# Mutating a minibinder against a DUF4188 domain-containing protein

The target was a DUF4188 domain-containing protein from Croceimicrobium.

Target sequence: MYVSVTSFLVKSPWANLLFQMHAMTSFMQARKSKGILKTETFSPFRKVYSTLTHWESKEDMIRFRNSGAHLKAMKASAKMGHGITTGWETETYVNREYALERLHSEKGSLISENVPKNRLVASRPKSI

Starting binder sequence: MDYDDLDDMTPEQFLEVILREFGDIMDRVEILRRLEAAARRQGMSDSEARALWRPFADYFEERPGDSPEDREAARFLREMADQ

Here is the predicted structure of the unmutated complex.
Amino acid sequence: MYVSVTSFLVKSPWANLLFQMHAMTSFMQARKSKGILKTETFSPFRKVYSTLTHWESKEDMIRFRNSGAHLKAMKASAKMGHGITTGWETETYVNREYALERLHSEKGSLISENVPKNRLVASRPKSI
Amino acid sequence: MDYDDLDDMTPEQFLEVILREFGDIMDRVEILRRLEAAARRQGMSDSEARALWRPFADYFEERPGDSPEDREAARFLREMADQ
């Protein structure tokens, strides 16, 4: 089982609206994608939107990532803000707190000084 | 890339970006309904909402397009602008 976690910091109100549109279409694509096991969206900090997905295989995740609405979202990402992402093989489902901790350990933090509680949960469309 | 500044866009320019990015996936009325939902979700003020919807309504009402989709879009936008 492959797990993927992404966090994205939107840079402005217009960028947030455009991001929400892309997140919605990407979420709809993910739910219909071969090998999808679980899709979670949440907001760990204001202007920060995270997606945690579980896949039967890494190849299934890559196929999703590089096609359709998600590919279009990736092409627009520089206009909307800054994202970090990682993934790994796992035998068990990974929770949001562990996934964010690992993401920040591997890729750094989007917010350098004051990371609020990562228990802020928002039901949102999937991000890039 | 970062100098491609969405924040400097007029509402009309932003609407054109949205319609171009999503027009191959869904019709214009659905795009506008989902954009309204996104604005509400991020807590847009009444002032910001009127600034968003008024120029959009004007844009659709001034266009010569006369499809049922265009008329429905214009109605939706006018309703949002007049709240």
């Amino acid at each position: 089982m492959y797990v993927s976690v992404t966090s994205f910091l939107v840079k402005s109100p217009w960028a947030n609206l455009l991001f929400q549109m892309h997140a919605m279409t990407s979420f709809m694509q993910a739910r219909k994608s071969k090998g999808i096991l679980k899709t979670e969206t949440f907001s760990p900090f204001r202007k920060v939107y995270s997606t945690l997905t579980h896949w039967e295989s890494k190849e299934d995740m890559i196929r999703f990532r590089n096609s359709g609405a998600h590919l279009k979202a990736m092409k627009a990402s520089a206009k909307m803000g800054h994202g970090i992402t990682t993934g790994w093989e796992t035998e068990t489902y990974v929770n949001r707190e562990y996934a964010l901790e690992r993401l920040h350990s591997e890729k750094g933090s989007l917010i350098s000084e004051n990371v609020p509680k990562n228990r802020l949960v928002a039901s949102r469309p999937k991000s890039i | 890339m970062d100098y491609d500044d969405l924040d400097d866009m007029t509402p009309e320019q932003f609407l054109e970006v949205i319609l171009r990015e999503f027009g191959d996936i869904m019709d214009r009325v659905e795009i506008l309904r989902r954009l309204e939902a996104a604005a509400r979700r991020q807590g847009m003020s009444d002032s910001e909402a009127r600034a968003l919807w008024r120029p959009f309504a004007d844009y659709f009402e001034e266009r010569p397009g006369d499809s049922p989709e265009d008329r429905e879009a214009a109605r939706f936008l006018r309703e949002m602008a007049d709240q």

All structures and binding outcomes described here were computed, and none was measured.

## Helix 1 and its surroundings

The p.Phe22Leu/p.Ala37Glu/p.Met44Phe variant showed far poorer predicted binding than the starting design, which remained the parent sequence. Binder Phe22, in helix 1, had rested against target Leu18, Met21, His22 and Thr25, whereas binder Ala37 and Met44 had made little or no contact. The variant could not be placed reliably on the target. Loss of the broad aromatic ring was a plausible cause, although the mutations were not separated.

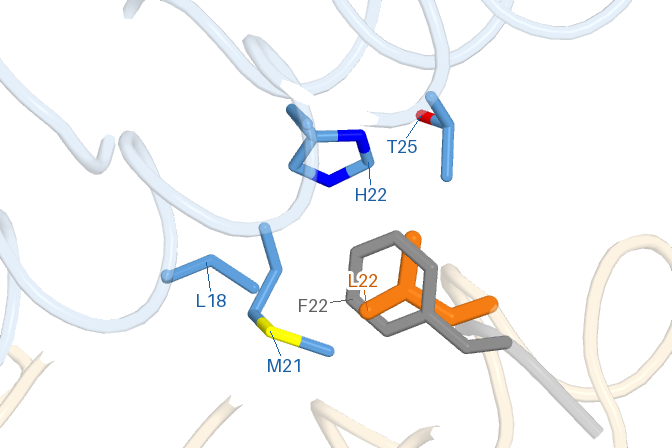
The p.Phe22Leu site, with the old side chain in gray, the new one in orange, and target Leu18, Met21, His22 and Thr25 in blue. Here and below, any dashes link polar atoms that lie close in one sampled model; the discussion ignores those that don't recur across predictions.

The p.Glu21Asp/p.Met26Tyr mutations left a weaker predicted binder. Binder Asp21 kept the backbone hydrogen bond to target Lys72, and loop residue Tyr26 lay against target Met21 and Thr25, where methionine had only grazed the surface. Although binder Tyr3 gained contacts, the Asp24 salt bridge to target Lys72 disappeared, as did the packing of Phe22 against target Leu18 and Leu35 against target Leu17. Accommodating the ring may have cost more than it added.

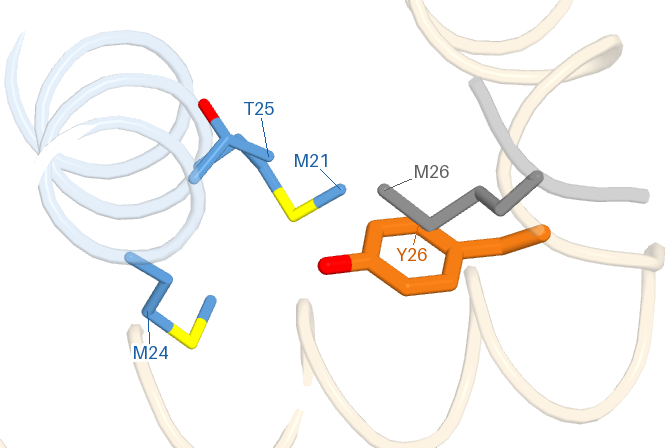
The p.Met26Tyr mutation beside target Met21, Met24 and Thr25.

The p.Asp7Tyr/p.Phe22Asn variant was dropped, being predicted to bind far worse. No dependable complex emerged. Tyrosine replaced a loop aspartate that had hydrogen-bonded to target Ser12, while small, polar asparagine replaced a ring covering largely nonpolar surface. Either change could have been responsible.

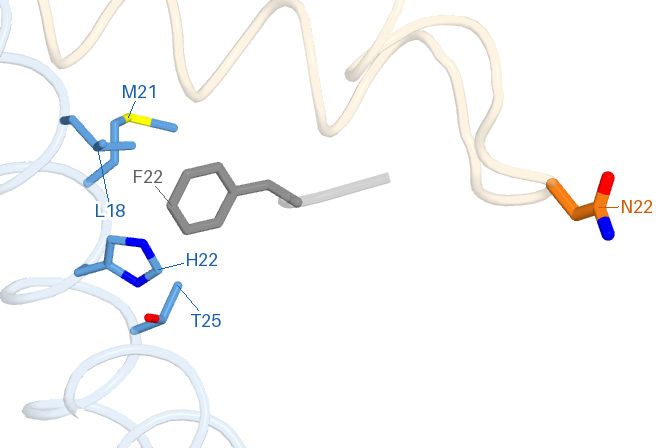
The p.Phe22Asn mutation overlaid on the parent's pose, with target Leu18, Met21, His22 and Thr25.

For p.Met9Leu/p.Met44Phe/p.Asp66Pro, predicted affinity seemed about the same as that of the parent sequence, which was retained. All three positions lay in binder loops. Leu9 brushed target Trp14 as methionine had, Phe44 exchanged a faint contact with target Leu17 for packing against target Pro13, and position 66 stayed out of the interface. The added packing brought no evident net benefit.

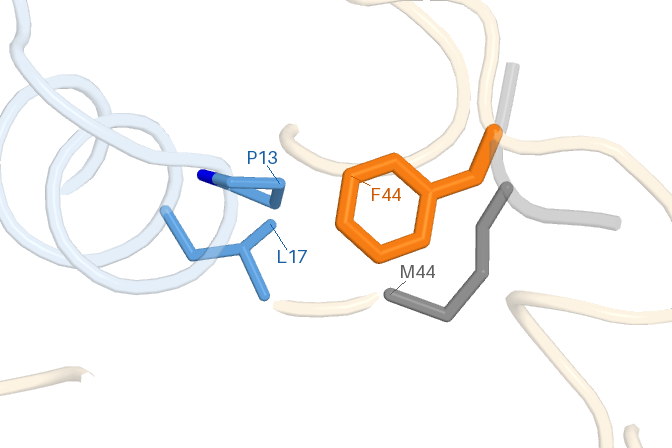
The p.Met44Phe mutation near target Pro13 and Leu17.

With p.Phe14Asn/p.Ile18Leu/p.Arg20Phe, computed binding was greatly weakened relative to the parent sequence. In binder helix 1, Phe14 had packed against target Trp14 and Leu17, Ile18 had met target Leu18, and Arg20 had only skimmed target Lys72. The variant had no well-defined binding position. A polar amide in place of Phe14 probably suited this hydrophobic patch poorly, but the other mutations may have contributed.

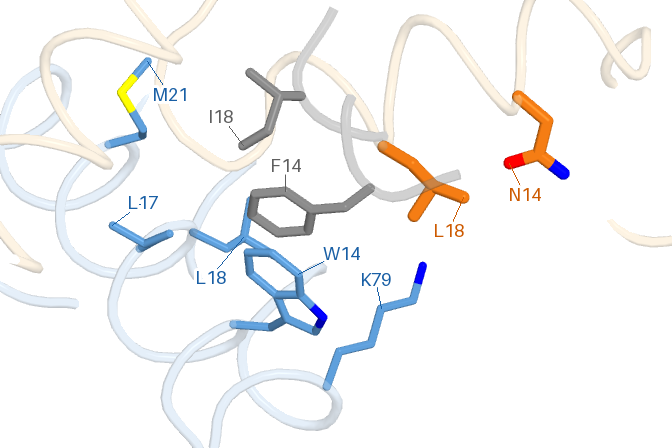
The p.Phe14Asn/p.Ile18Leu mutations overlaid on the parent's pose, with target Trp14, Leu17, Leu18 and Met21.

## Polar contacts on helices 1 and 2

The p.Ala39Tyr/p.Arg41Ser variant showed poorer modelled binding than the parent sequence. In binder helix 2, Tyr39 packed against target Leu17, which alanine had scarcely reached. However, Ser41 lost arginine's light contact with target Gln20, and binder Gln42 no longer hydrogen-bonded to target Asn16. A new contact again came with losses nearby.

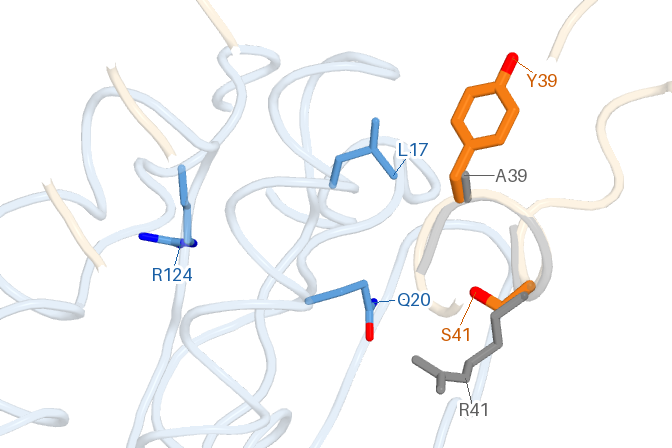
The p.Ala39Tyr/p.Arg41Ser mutations with target Leu17, Gln20 and Arg124.

The single mutation p.Glu21Gln left a far weaker predicted binder. Binder Glu21 had formed a backbone hydrogen bond to target Lys72, and the variant yielded no trustworthy complex. That bond alone did not explain the result. Because glutamine has nearly the shape of glutamate but is neutral, the outcome suggested that negative charge mattered near target Lys72 and Lys79.

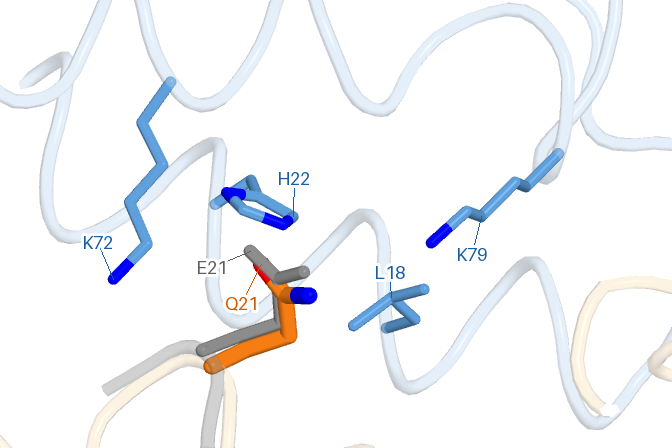
The p.Glu21Gln mutation among target Leu18, His22, Lys72 and Lys79.

## The hydrophobic center

The p.Asp2Pro/p.Phe22Tyr/p.Arg34Glu variant was discarded, with far worse predicted binding. Its placement on the target was uncertain. Binder Asp2 had made no lasting contact, but Tyr22 added a hydroxyl at a closely packed site, and Glu34 reversed the charge of a residue lying against target Met21 and Met24. Either polar group might have been costly to bury.

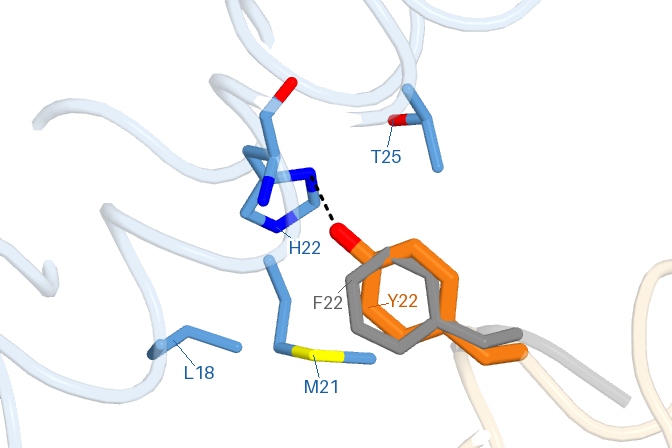
The p.Phe22Tyr mutation facing target Leu18, Met21, His22 and Thr25.

The p.Phe14Met/p.Asp24Asn/p.Arg34Val variant's computed affinity appeared far lower than that of the parent sequence. It gave no reliable bound structure. The binder had lost the ring against target Trp14 and Leu17, the charge paired with target Lys72, and the long side chain across target Met21 and Met24, so no single cause could be assigned.

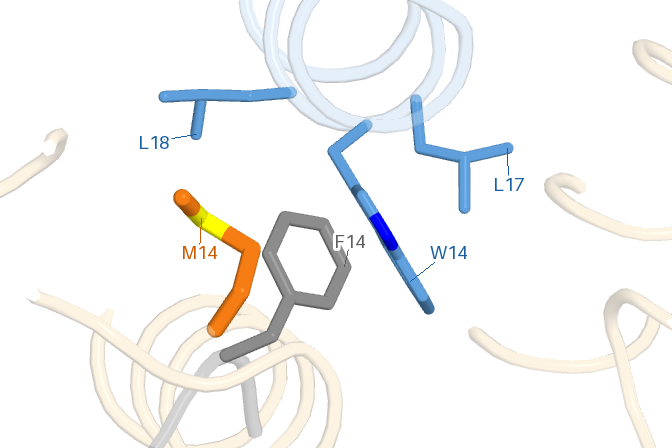
The p.Phe14Met mutation beside target Trp14, Leu17 and Leu18.

For p.Phe14Ala alone, the prediction was much weaker binding than for the parent sequence. No convincing complex was found. A methyl group could hardly span target Trp14 and Leu17 as the ring had. This variant isolated the importance of binder Phe14, which probably supplied essential packing and may also have supported the binder's own fold.

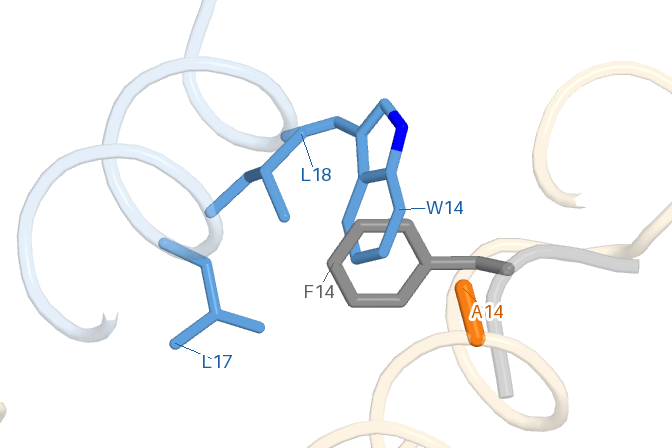
The p.Phe14Ala mutation with target Trp14, Leu17 and Leu18.

The p.Asp7His/p.Leu35Pro/p.Ala39Val variant showed far poorer predicted binding. It could not be positioned with confidence. Binder Asp7 had hydrogen-bonded to target Ser12, Leu35 had covered target Leu17 and Met21, and Ala39 had just reached target Leu17. Proline lacks the backbone NH that a helix uses for hydrogen bonding, so distortion of helix 2 was one possible explanation.

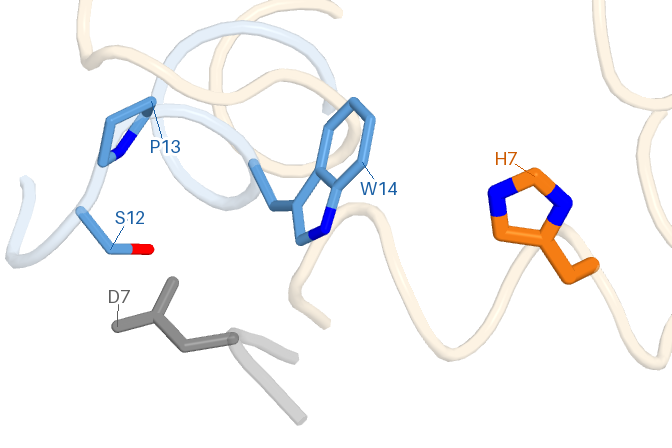
The p.Asp7His mutation overlaid on the parent's pose, with target Ser12, Pro13 and Trp14.

The p.Phe22Leu/p.Met26Leu/p.Arg41Asp mutations left a binder expected to be far weaker. No clear bound arrangement resulted. Binder Met26 and Arg41 had made only glancing contacts, unlike the extensively packed Phe22. This second result with Leu22, among different accompanying mutations, suggested that hydrophobicity alone could not replace the flat ring.

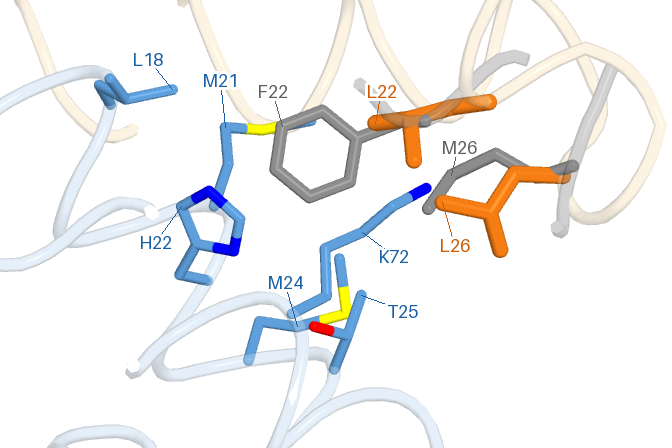
The p.Phe22Leu/p.Met26Leu mutations overlaid on the parent's pose, with target Leu18, Met21, His22, Met24 and Thr25.

## Helix 2 and the interface margins

The p.Met9Leu/p.Ile25Gln/p.Arg34Met variant was kept as the new parent sequence, being predicted to bind better. Binder Leu9 formed a backbone hydrogen bond to target Trp14, and Gln25 lightly touched target Thr25, Ala69 and Lys72, where isoleucine had made no steady contact. Packing at binder position 34 shifted from target Met21 and Met24 to Met24 and Thr25.

Elsewhere, binder Glu21 and Arg41 gained hydrogen bonds to target His22 and Gln20, respectively, and binder Met44 settled against target Leu17. An uncharged side chain at position 34 plausibly suited the methionine-rich surface, but the gain belonged to the three mutations together.

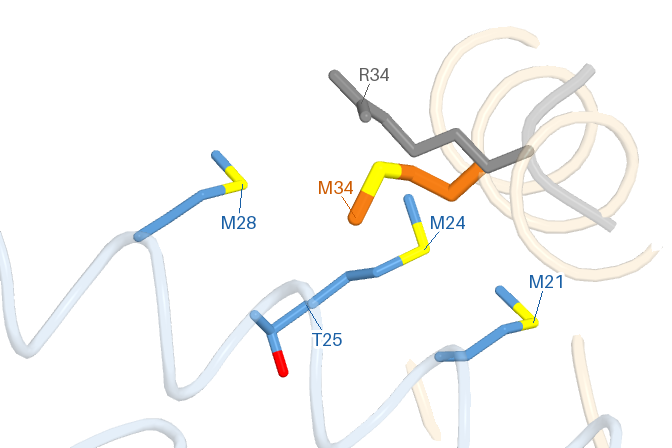
The p.Arg34Met mutation beside target Met21, Met24, Thr25 and Met28.

The p.Arg20Glu/p.Leu35Gln/p.Ala38Asp variant's predicted affinity seemed far lower than that of the new parent sequence. Its bound position was unresolved. Binder Arg20 had been marginal, but Leu35 had packed against target Leu17 and Met21, and Ala38 against target Gln20. Polar or charged groups at these two sites would probably have had to shed water without adequate compensation.

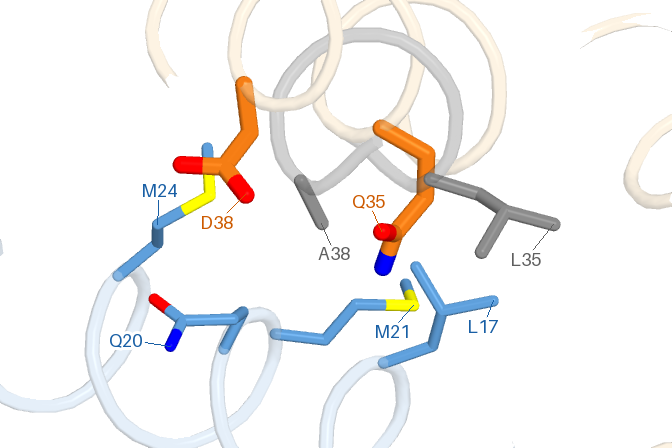
The p.Leu35Gln/p.Ala38Asp mutations overlaid on the parent's pose, with target Leu17, Gln20, Met21 and Met24.

With p.Phe60Leu, computed binding was essentially unchanged from the parent sequence, and the mutation was not carried forward. Neither side chain at this position in binder helix 3 made sustained contact with the target, consistent with the neutral result.

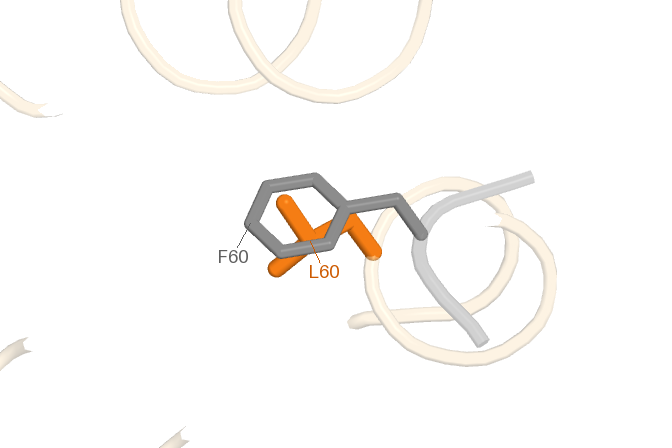
The p.Phe60Leu mutation, with no target residue near enough to be drawn.

The p.Leu6Ile/p.Glu21Asp variant showed roughly unchanged predicted binding and was not adopted. Binder loop position 6 still met target Trp14 and Ala15 but exchanged target Lys79 for Leu18. Binder Asp21 kept the backbone bond to target Lys72 while losing glutamate's packing there and its contacts with target His22. New contacts from binder Tyr3 to target Lys79, and a salt bridge from binder Asp5 to target Lys11, may have compensated. Unlike glutamine, aspartate also preserved the negative charge.

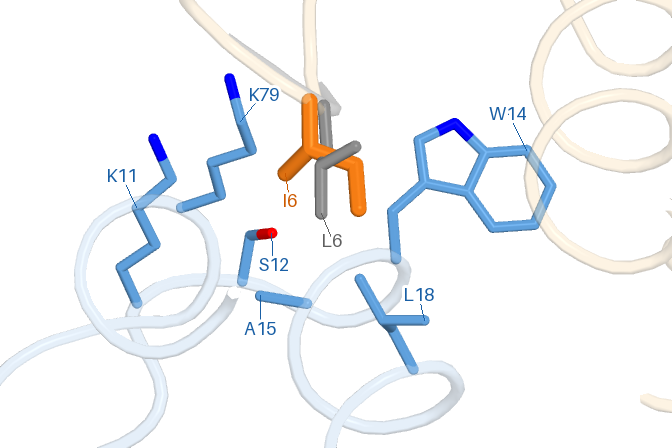
The p.Leu6Ile mutation among target Lys11, Trp14, Ala15, Leu18 and Lys79.

The p.Gln42Ala mutation left a stronger predicted binder and entered the parent sequence. Alanine still packed against target Asn16 but gave up glutamine's hydrogen bond to it. Binder positions 42 and 35 both lost packing against target Leu17. In exchange, binder Met34 and Ala38 packed against target Met21, and binder Arg41 against target Gln20. The small, helix-favoring residue may have let helix 2 sit more snugly, outweighing the lost bond.

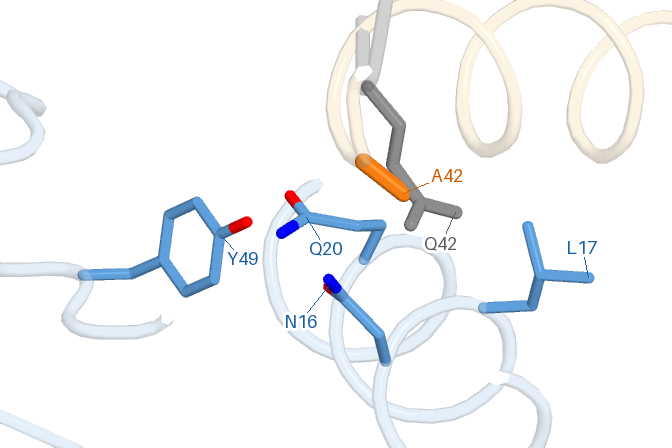
The p.Gln42Ala mutation near target Asn16, Leu17, Gln20 and Tyr49.

The p.Met34Leu/p.Met80Leu variant was kept as the next parent sequence, with better predicted binding. Binder Leu34 retained packing against target Met21 and Met24 but not Thr25, while position 80, in helix 4, stayed outside the interface. Binder Phe14 took over from Ile18 against target Leu18, and binder Glu21 lost its packing against target Lys72. Leucine, being less flexible than methionine, might have steadied the interface or the fold, but the contacts did not establish which mutation helped.

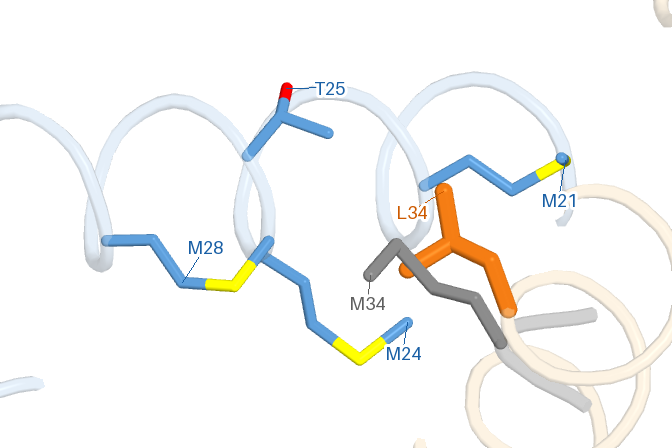
The p.Met34Leu mutation facing target Met21, Met24, Thr25 and Met28.

The p.Leu9Glu/p.Leu34Val variant's modelled affinity appeared lower than that of the parent sequence, which was retained. Binder Glu9 kept the backbone bond to target Trp14, and Val34 still met target Met21 and Met24. However, binder Leu6 lost its packing against target Lys79, as did binder Pro11 against target Trp14. Either a charge beside the tryptophan or valine's shorter reach could have loosened the fit.

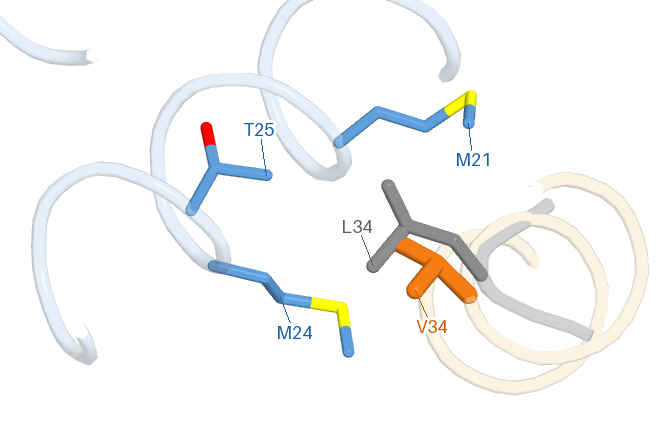
The p.Leu34Val mutation with target Met21, Met24 and Thr25.

## The interface as a whole

The best design carried p.Met9Leu/p.Ile25Gln/p.Arg34Leu/p.Gln42Ala/p.Met80Leu. It was predicted to bind far better than the starting design, and its interface was modelled with confidence.

Final binder sequence: MDYDDLDDLTPEQFLEVILREFGDQMDRVEILRLLEAAARRAGMSDSEARALWRPFADYFEERPGDSPEDREAARFLRELADQ

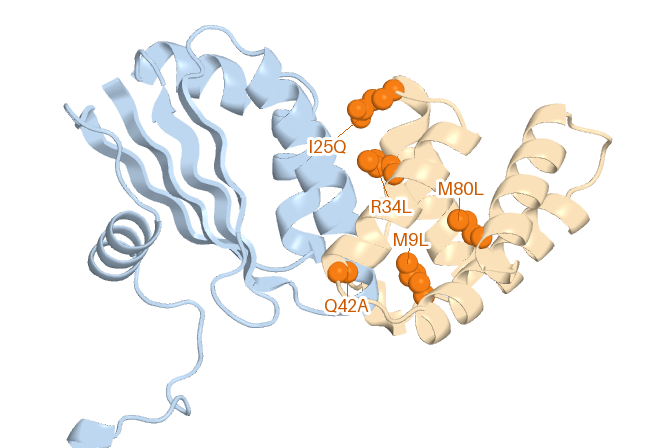
The final complex, with the target in pale blue, the binder in pale orange, and side chains that differ from the start as orange spheres.

The predictions favored a binder that covered the target's hydrophobic helical face, formed by Trp14, Leu17, Leu18, Met21 and Met24. Binder Phe14 and Phe22 were central to this packing, supported by Leu6, Ile18 and Leu35. Every variant that replaced either phenylalanine fared far worse, although only Phe14 was tested alone. Along binder helix 2, the favored combination was leucine at positions 34 and 35 with small alanines at 38 and 42.

Around that center, the predictions favored an acidic residue at binder position 21, near target His22 and Lys72. The best design also kept binder Asp24 paired with target Lys72, Asp7 with target Ser12, and Arg41 with target Gln20, though none of these was tested separately. The changes to avoid were shrinking the two rings or making them polar, neutralizing position 21 and, on the evidence of combined mutations, placing proline or polar groups on the packing face of helix 2. Extra aromatic bulk at binder positions 26, 39 or 44 added contacts without improving predicted binding in the variants that carried it.